Designing a minibinder for 7,8-dihydroneopterin aldolase

Target, 7,8-dihydroneopterin aldolase from a Bacteroidia bacterium: MGEILIEGMRYHAYHGCYEEEAIVGNDYEVDLRMRCDTRRAEESDDVSDSVNYQIAYQLVSEQMAVRSHILEHVGRRILDALFKEFPLLHWAEVKVKKLSPAMGGVVGATCVVLSFGRERQTAD

Starting minibinder: SKAMLRLRLRTHLRKFPRRVEHMMERFRRRGGGGDDDEDEQEFRDFMRRFIRQVIKLLRKIFQ

Predicted complex (target, then binder):
Amino acid sequence: MGEILIEGMRYHAYHGCYEEEAIVGNDYEVDLRMRCDTRRAEESDDVSDSVNYQIAYQLVSEQMAVRSHILEHVGRRILDALFKEFPLLHWAEVKVKKLSPAMGGVVGATCVVLSFGRERQTAD
Amino acid sequence: SKAMLRLRLRTHLRKFPRRVEHMMERFRRRGGGGDDDEDEQEFRDFMRRFIRQVIKLLRKIFQ
């Protein structure tokens, strides 16, 4: 079982409950951790035998472009998209950070962390 | 609270330059060929919404 990370994905997006957040937006940083069986790809040197992180990045970008009021909803849409796309994906964690939140600038970010994993067969 | 409304207004104003920068980046990616009417309309729509929100927050603060 290997782990594939995409860290520091930056977006300007319009999530949030305040009307002004939909107007001016906020900067976000997204981190993604994905676990899958990488043994085949380790031998074949073929990206199709692994989770292609370029596709994962595209999926995250697509979800960040769709406005939600709360970041839990954004994180859930990202996880749902990843697990639909990648049958090899066993577990993933997404961190969605709203940078420089409306707290006077003393706080660097507010962050929501969600994770999901497929149920393993008992015969594993 | 009035303190929260003042924070929201300050934040709204503070984030204006970054929002404009993002819009200009989108215009560049969209329009190497120069369809300026869509870009101009998007900018006008944004400015109308931005100014309307400033006024809305100010009215709530001084109400």
């Amino acid at each position: 079982m290997g782990e594939i990370l995409i860290e520091g994905m930056r977006y300007h997006a319009y999530h949030g409950c305040y009307e002004e957040e939909a107007i001016v937006g906020n900067d976000y940083e997204v981190d993604l951790r994905m676990r899958c069986d990488t043994r085949r790809a380790e031998e074949s040197d073929d990206v199709s035998d692994s989770v292609n992180y370029q596709i994962a990045y595209q999926l995250v970008s697509e979800q960040m472009a769709v406005r939600s009021h709360i970041l839990e909803h954004v994180g859930r849409r990202i996880l749902d998209a990843l697990f639909k796309e990648f049958p090899l994906l066993h577990w993933a964690e997404v961190k969605v950070k709203k940078l420089s939140p409306a707290m006077g600038g003393v706080v660097g970010a507010t962050c929501v962390v969600l994770s999901f994993g497929r149920e393993r067969q008992t015969a594993d | 609270s009035k303190a929260m409304l003042r924070l929201r207004l300050r934040t709204h104003l503070r984030k204006f330059p970054r929002r404009v920068e993002h819009m200009m980046e989108r215009f560049r990616r969209r329009g190497g060929g120069g369809d300026d009417d869509e870009d101009e309309q998007e900018f006008r729509d944004f400015m109308r919404r931005f100014i309307r929100q400033v006024i809305k927050l100010l009215r709530k603060i001084f109400q």

All structures and binding effects described here are computed predictions, not experimental measurements.

1. What does p.Ala3Asn + p.Leu7Ala do in the binder's first helix, where Ala3 has no lasting target contact and Leu7 rests on target Gly104? The pair is predicted to strengthen binding, so this design becomes the parent sequence, the running best on which further substitutions are made. Ala7 still meets Gly104 and Asn3 finds no steady partner, while binder Met4 gains target Met103 and binder His22 gains target Tyr14. A smaller side chain may let the helix settle differently, though neither substitution is tested alone.

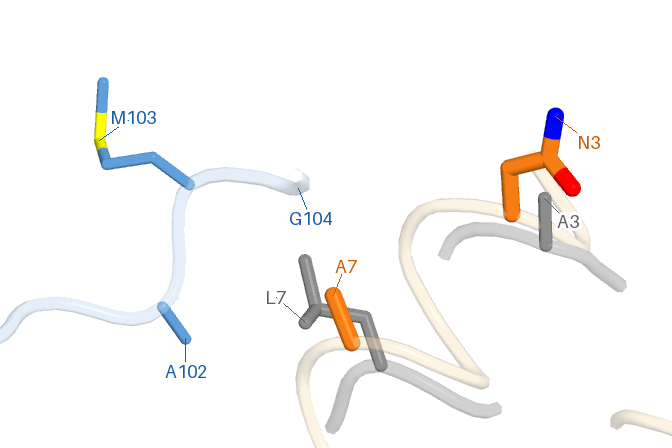
The substitutions p.Ala3Asn + p.Leu7Ala, with old side chains in gray, new ones in orange, and target Ala102, Met103 and Gly104 in blue. Here and below, any dashes link polar atoms that lie close in one sampled model; the text follows the consensus of the predictions, so the two can differ.

2. Binder His22 touches target His12 and hydrogen-bonds to Tyr14, while Gln53, in the second helix, hydrogen-bonds to target Glu20 and touches Ile23. How does p.His22Phe + p.Gln53Arg fare? It is predicted to weaken binding greatly, and no reliable complex emerges. Phenylalanine cannot supply histidine's hydrogen bond, which may contribute.

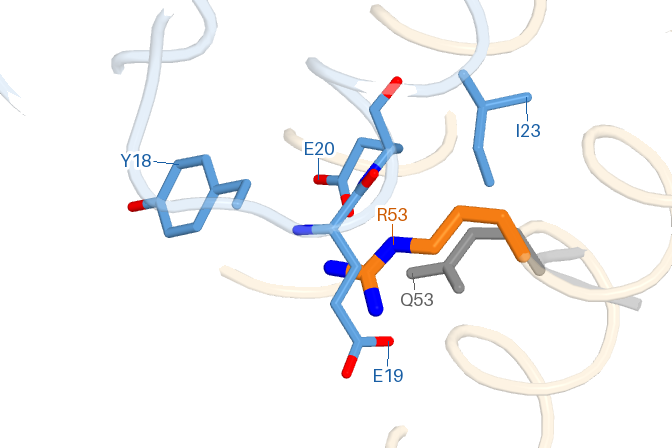
The substitution p.Gln53Arg, overlaid on the parent's pose, beside target Glu19, Glu20 and Ile23.

3. What about p.Met4Phe + p.Lys15Arg? Binder Met4 lies against target Tyr18, Ala102 and Met103, and binder Lys15 hydrogen-bonds to target Asn26 and the backbone of Leu99 and Ser100. This round is predicted to weaken binding sharply, leaving the binder's placement uncertain. Arginine's broad tip may fit poorly where lysine sits, but the two effects cannot be separated here.

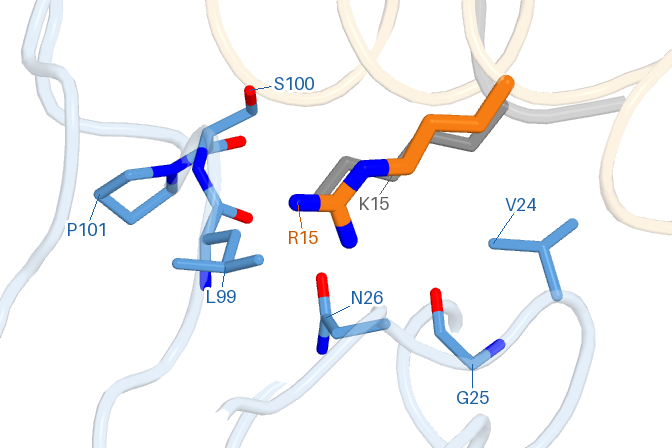
The substitution p.Lys15Arg, overlaid on the parent's pose, near target Asn26, Leu99 and Ser100.

4. Binder Arg10 only grazes target Gly104, as binder Leu57 does target Glu20. Does p.Arg10Met + p.Leu57Glu matter? It is predicted to weaken binding severely, with no trustworthy arrangement to inspect. Such faint contacts explain little, although Glu57 might be repelled by the target's acidic Glu20.

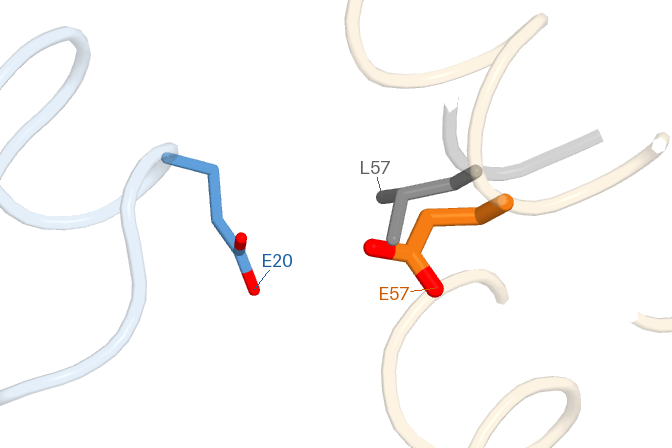
The substitution p.Leu57Glu beside target Glu20.

5. Binder Arg19 hydrogen-bonds to target Tyr14 and the Ile23 backbone, while binder Lys15 and Gln53 hold their bonds around target Asn26 and Glu20. What follows from p.Lys15Asn + p.Arg19Ala + p.Gln53Arg? The combination is predicted to strengthen binding and enters the parent sequence. Asn15 hydrogen-bonds to target Asn26 and the Gly25 backbone, and Ala19 sits against target Val24. Arg53 forms salt bridges with target Glu19 and Glu20, while binder Lys56 loses its bridge to Glu19. Pairing arginine with neighboring acids plausibly outweighs the lost bonds, though the shorter side chains may also help.

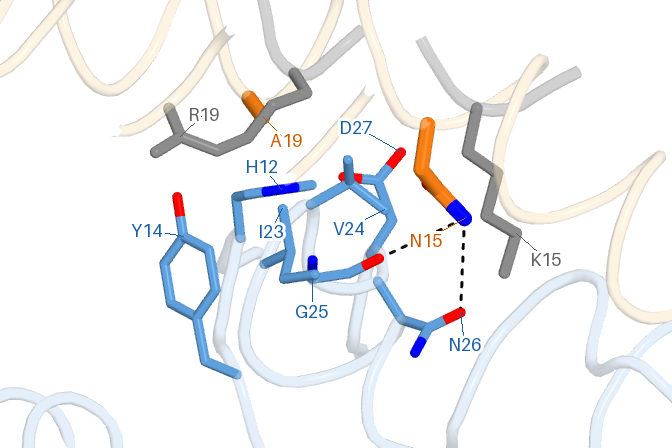
The substitutions p.Lys15Asn + p.Arg19Ala near target Tyr14, Val24, Gly25 and Asn26.

6. What happens with p.Asn3Glu + p.Arg14Phe, given that binder Asn3 and Arg14 merely brush target Gly104 and Ser100, respectively? Binding is predicted to weaken greatly, and the binder cannot be placed with confidence. The contacts offer no explanation, though both substitutions make the binder less positive, which may suit this acidic site poorly.

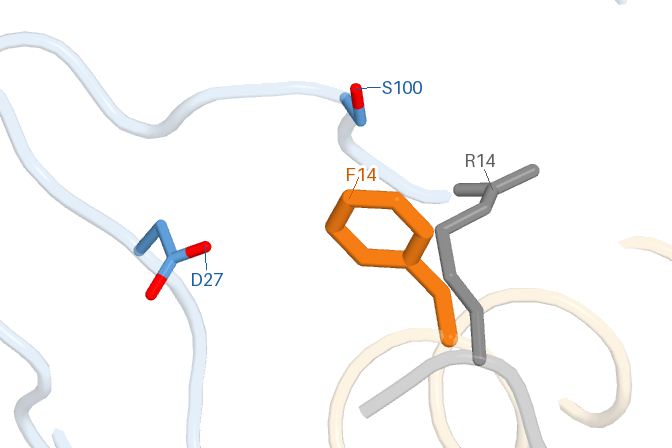
The substitution p.Arg14Phe, overlaid on the parent's pose, near target Asp27 and Ser100.

7. Binder Met4 still lies on target Tyr18, Ala102 and Met103, and binder His12 on target Glu20 and Val24. Which way does p.Met4Phe + p.His12Met go? It is predicted to strengthen binding, and both substitutions are carried forward. Phe4 retains Tyr18 and Met103, and Met12 keeps histidine's partners. Some contacts disappear, including binder Asn15's hydrogen bond to target Asn26. An aromatic ring beside tyrosine and a flexible nonpolar chain beside valine may simply fit better. The result also points toward Arg15 as the difficulty in round 3.

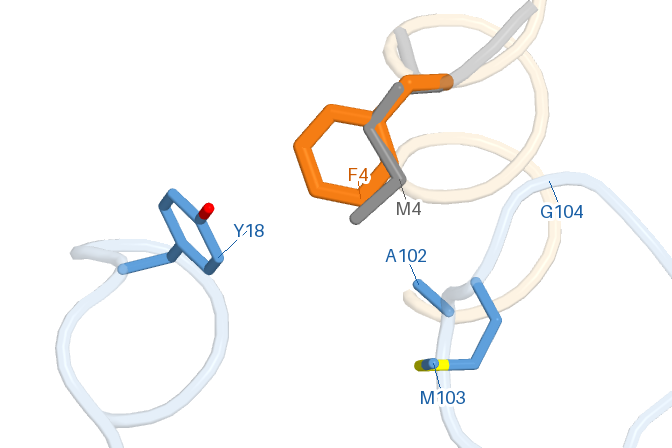
The substitution p.Met4Phe among target Tyr18, Ala102 and Met103.

8. With binder Met12 against target Glu20 and Val24, and binder Arg49 against target Ile23, what does p.Met12Tyr + p.Arg49Trp bring? The pair is predicted to weaken binding substantially. Yet Tyr12 adds Ile23, Trp49 retains it, and binder Phe46 gains Val24. These contacts do not explain the loss, which might reflect bulky rings or the removal of a positive charge.

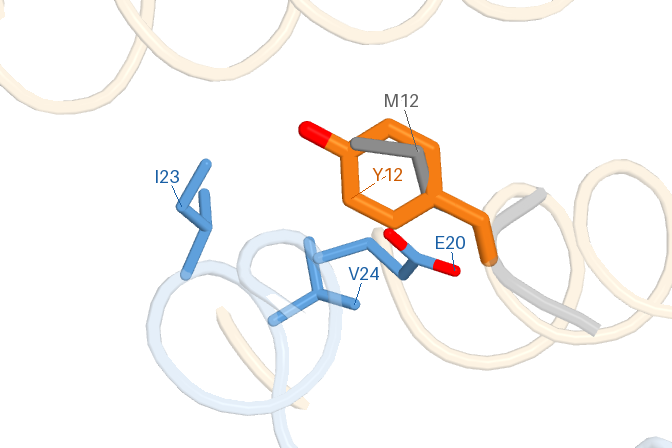
The substitution p.Met12Tyr against target Glu20, Ile23 and Val24.

9. Binder Ala7 nestles against target Ala102 and Gly104, and binder Phe50 covers target Val24. What comes of p.Ala7Glu + p.Phe50Asp? It is predicted to weaken binding drastically, yielding no dependable structure of the complex. Both substitutions put acids at nonpolar contacts, where stripping water from a charge is probably costly.

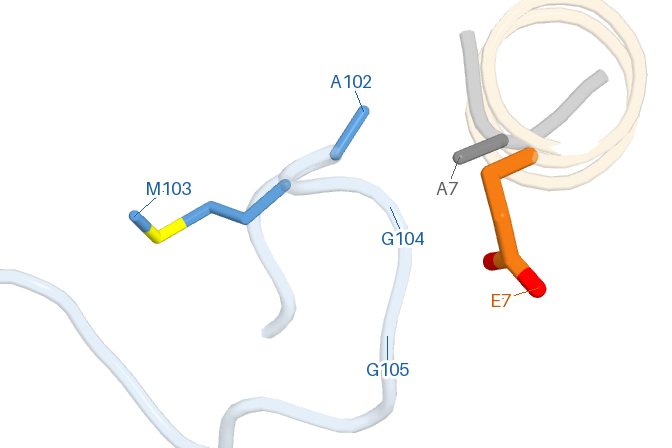
The substitution p.Ala7Glu beside target Ala102, Met103 and Gly104.

10. Binder Arg8 forms a salt bridge with target Glu20, Arg18 with target Asp27, and Arg53 with target Glu19 and Glu20. How does p.Arg8His + p.Arg18His + p.Arg53Lys compare? Binding is predicted to weaken greatly. Lys53 preserves its bridges, but His8 and His18 offer hydrogen bonds in place of theirs. Histidine is mostly uncharged at neutral pH, so reduced attraction to these acids is a likely cause.

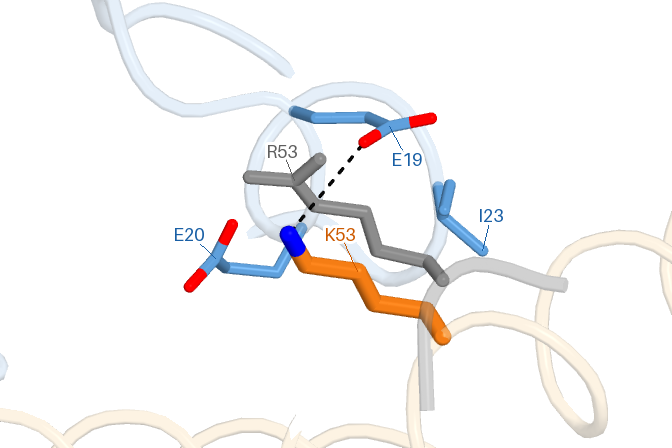
The substitution p.Arg53Lys facing target Glu19, Glu20 and Ile23.

11. What of p.Arg18Pro + p.Arg49Trp, where binder Arg18 engages target His12 and Asp27, and binder Arg49 leans on target Ile23? This round is predicted to weaken binding severely. Trp49 spreads across target Glu19, Glu20, Ile23 and Val24, but Pro18 loses the salt bridge, and binder Thr11 and Asn15 lose some packing. Proline may distort the first helix, although Trp49 also remains suspect after round 8.

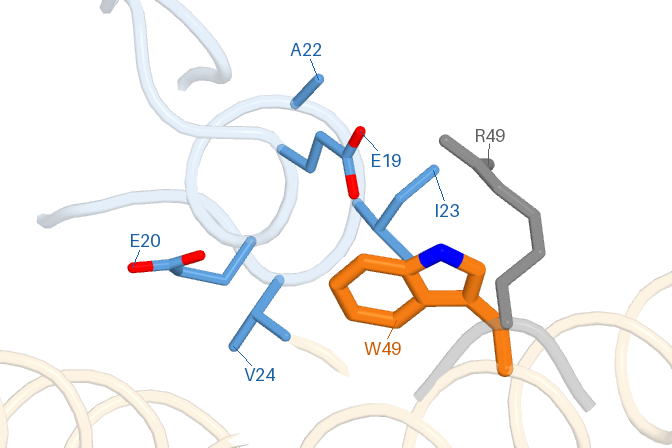
The substitution p.Arg49Trp near target Glu19, Glu20, Ile23 and Val24.

12. Binder Ala19 touches target Val24, and binder Phe46 touches target Ile23. Where does p.Ala19Arg + p.Phe46Leu lead? It is predicted to weaken binding. Arg19 recovers its hydrogen bonds to target Tyr14 and the Ile23 backbone, but Leu46 scarcely reaches Ile23, and other binder residues lose contacts with target Ala102 and His12. The restored bonds apparently do not repay the lost packing.

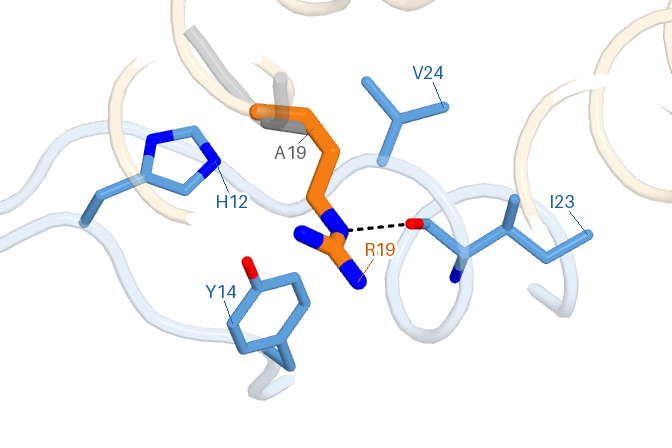
The substitution p.Ala19Arg beside target Tyr14, Ile23 and Val24.

13. What is the effect of p.Phe4Tyr + p.Asn15Arg + p.Arg49Ile? Binder Phe4 contacts target Tyr18 and Met103, Asn15 contacts target His12, Val24 and Gly25, and Arg49 contacts target Ile23. The set is predicted to weaken binding sharply. Tyr4 hydrogen-bonds to Tyr18 but leaves Met103, Arg15 bridges to target Asp27 but leaves His12 and Gly25, and Ile49 stays on Ile23. Trading close packing for polar links may be unfavorable, as may losing Arg49's charge.

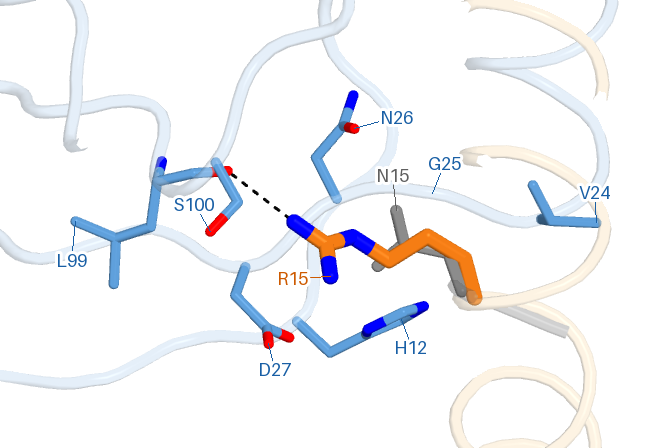
The substitution p.Asn15Arg among target His12, Val24, Asp27 and Leu99.

14. Binder Met12 lies along target Glu20 and Val24, with Asn15 against target His12, Val24 and Gly25. What does p.Met12Leu + p.Asn15Lys change? Binding is predicted to weaken. Leu12 keeps the same partners, and Lys15 returns to target Asn26 and the Leu99 and Ser100 backbone, but binder His22 loses its hydrogen bond to target Tyr14. Branched leucine may fit less well than methionine, or lysine may shift the helix.

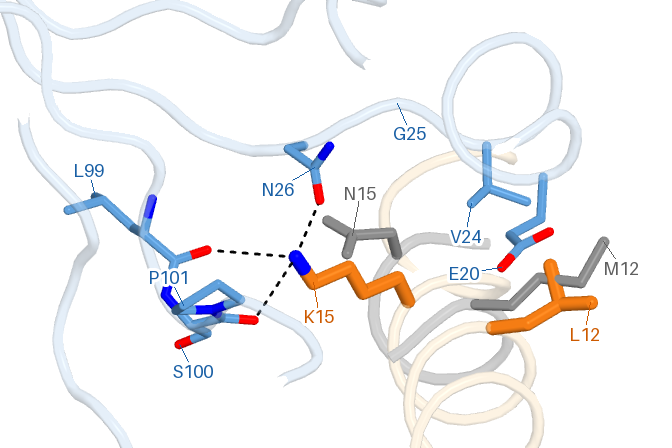
The substitutions p.Met12Leu + p.Asn15Lys near target Glu20, Val24, Asn26 and Ser100.

15. How about p.Ala7Leu + p.Asn15Lys + p.Arg26Glu? Binder Ala7 meets target Ala102 and Gly104, Asn15 sits by target Val24 and Gly25, and Arg26 skims target Tyr14. Predicted binding is essentially unchanged, and the parent sequence stays. Leu7 adds target Met103, Lys15 bonds as in round 14, and Glu26 has no steady partner. Binder His22 again loses its hydrogen bond and Met12 leaves target Val24, so gains and losses may cancel.

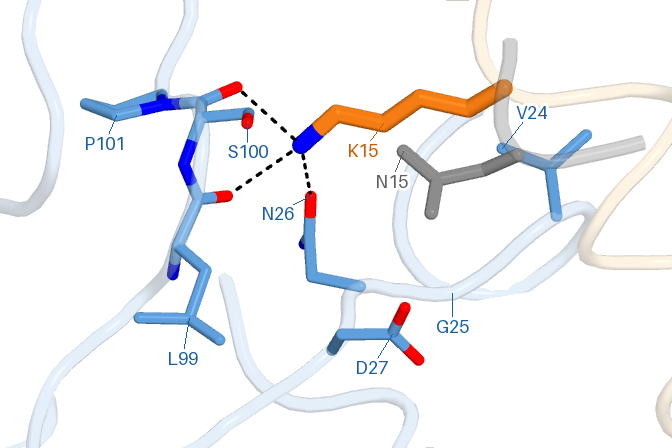
The substitution p.Asn15Lys beside target Asn26, Leu99 and Ser100.

16. Binder Met12 rests on target Glu20 and Val24, while binder Phe16 just reaches Val24 and Leu57 just reaches Glu20. What results from p.Met12Leu + p.Phe16Glu + p.Leu57Asn? It is predicted to weaken binding greatly, with no credible binding geometry. The polar replacements may disturb packing between the binder's helices, though the target contacts cannot establish this.

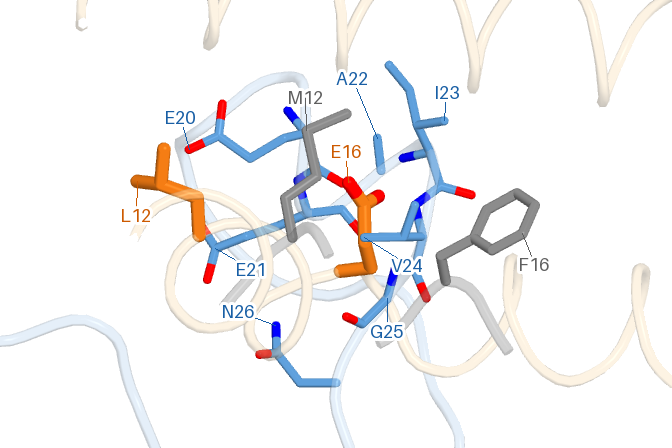
The substitutions p.Met12Leu + p.Phe16Glu, overlaid on the parent's pose, near target Glu20 and Val24.

The best design overall comes from round 7 and carries p.Ala3Asn + p.Met4Phe + p.Leu7Ala + p.His12Met + p.Lys15Asn + p.Arg19Ala + p.Gln53Arg. Together these are predicted to strengthen binding greatly over the start.

Final minibinder: SKNFLRARLRTMLRNFPRAVEHMMERFRRRGGGGDDDEDEQEFRDFMRRFIRRVIKLLRKIFQ

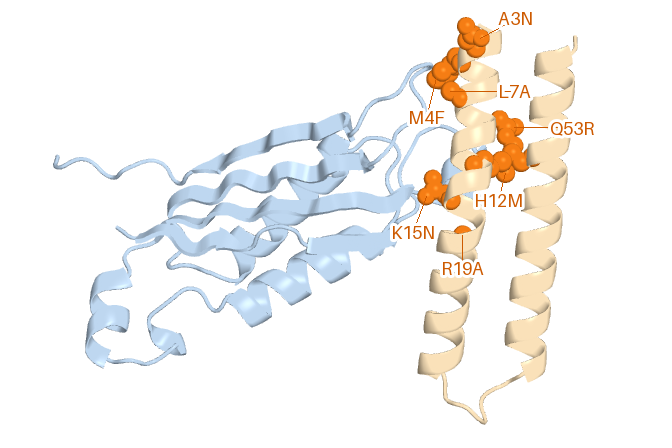
The final complex, with the target in pale blue, the binder in pale orange, and side chains that differ from the start as orange spheres.

What, then, does this target want? The predictions favor positive charge opposite its acids: binder Arg8 at target Glu20, Arg18 at target Asp27, and Arg53 at target Glu19 and Glu20. They also favor covering target Ile23 and Val24 with nonpolar Met12, Ala19, Phe46 and Phe50, alongside Arg49. At one end of the first helix, aromatic Phe4 meets target Tyr18 and Met103, while Ala7 and Thr11 lie against target Ala102, with leucine also tolerated at position 7 in one combination. Farther along, compact Asn15 fits beside target Gly25, and His22 hydrogen-bonds to target Tyr14.

The predictions disfavor combinations that put acids at nonpolar contacts, remove interface salt bridges, introduce proline into the helix, place arginine at binder position 15, or replace binder Arg49 or Leu57. Because every round combines substitutions, these preferences remain inferences, and added contacts alone do not ensure stronger predicted binding.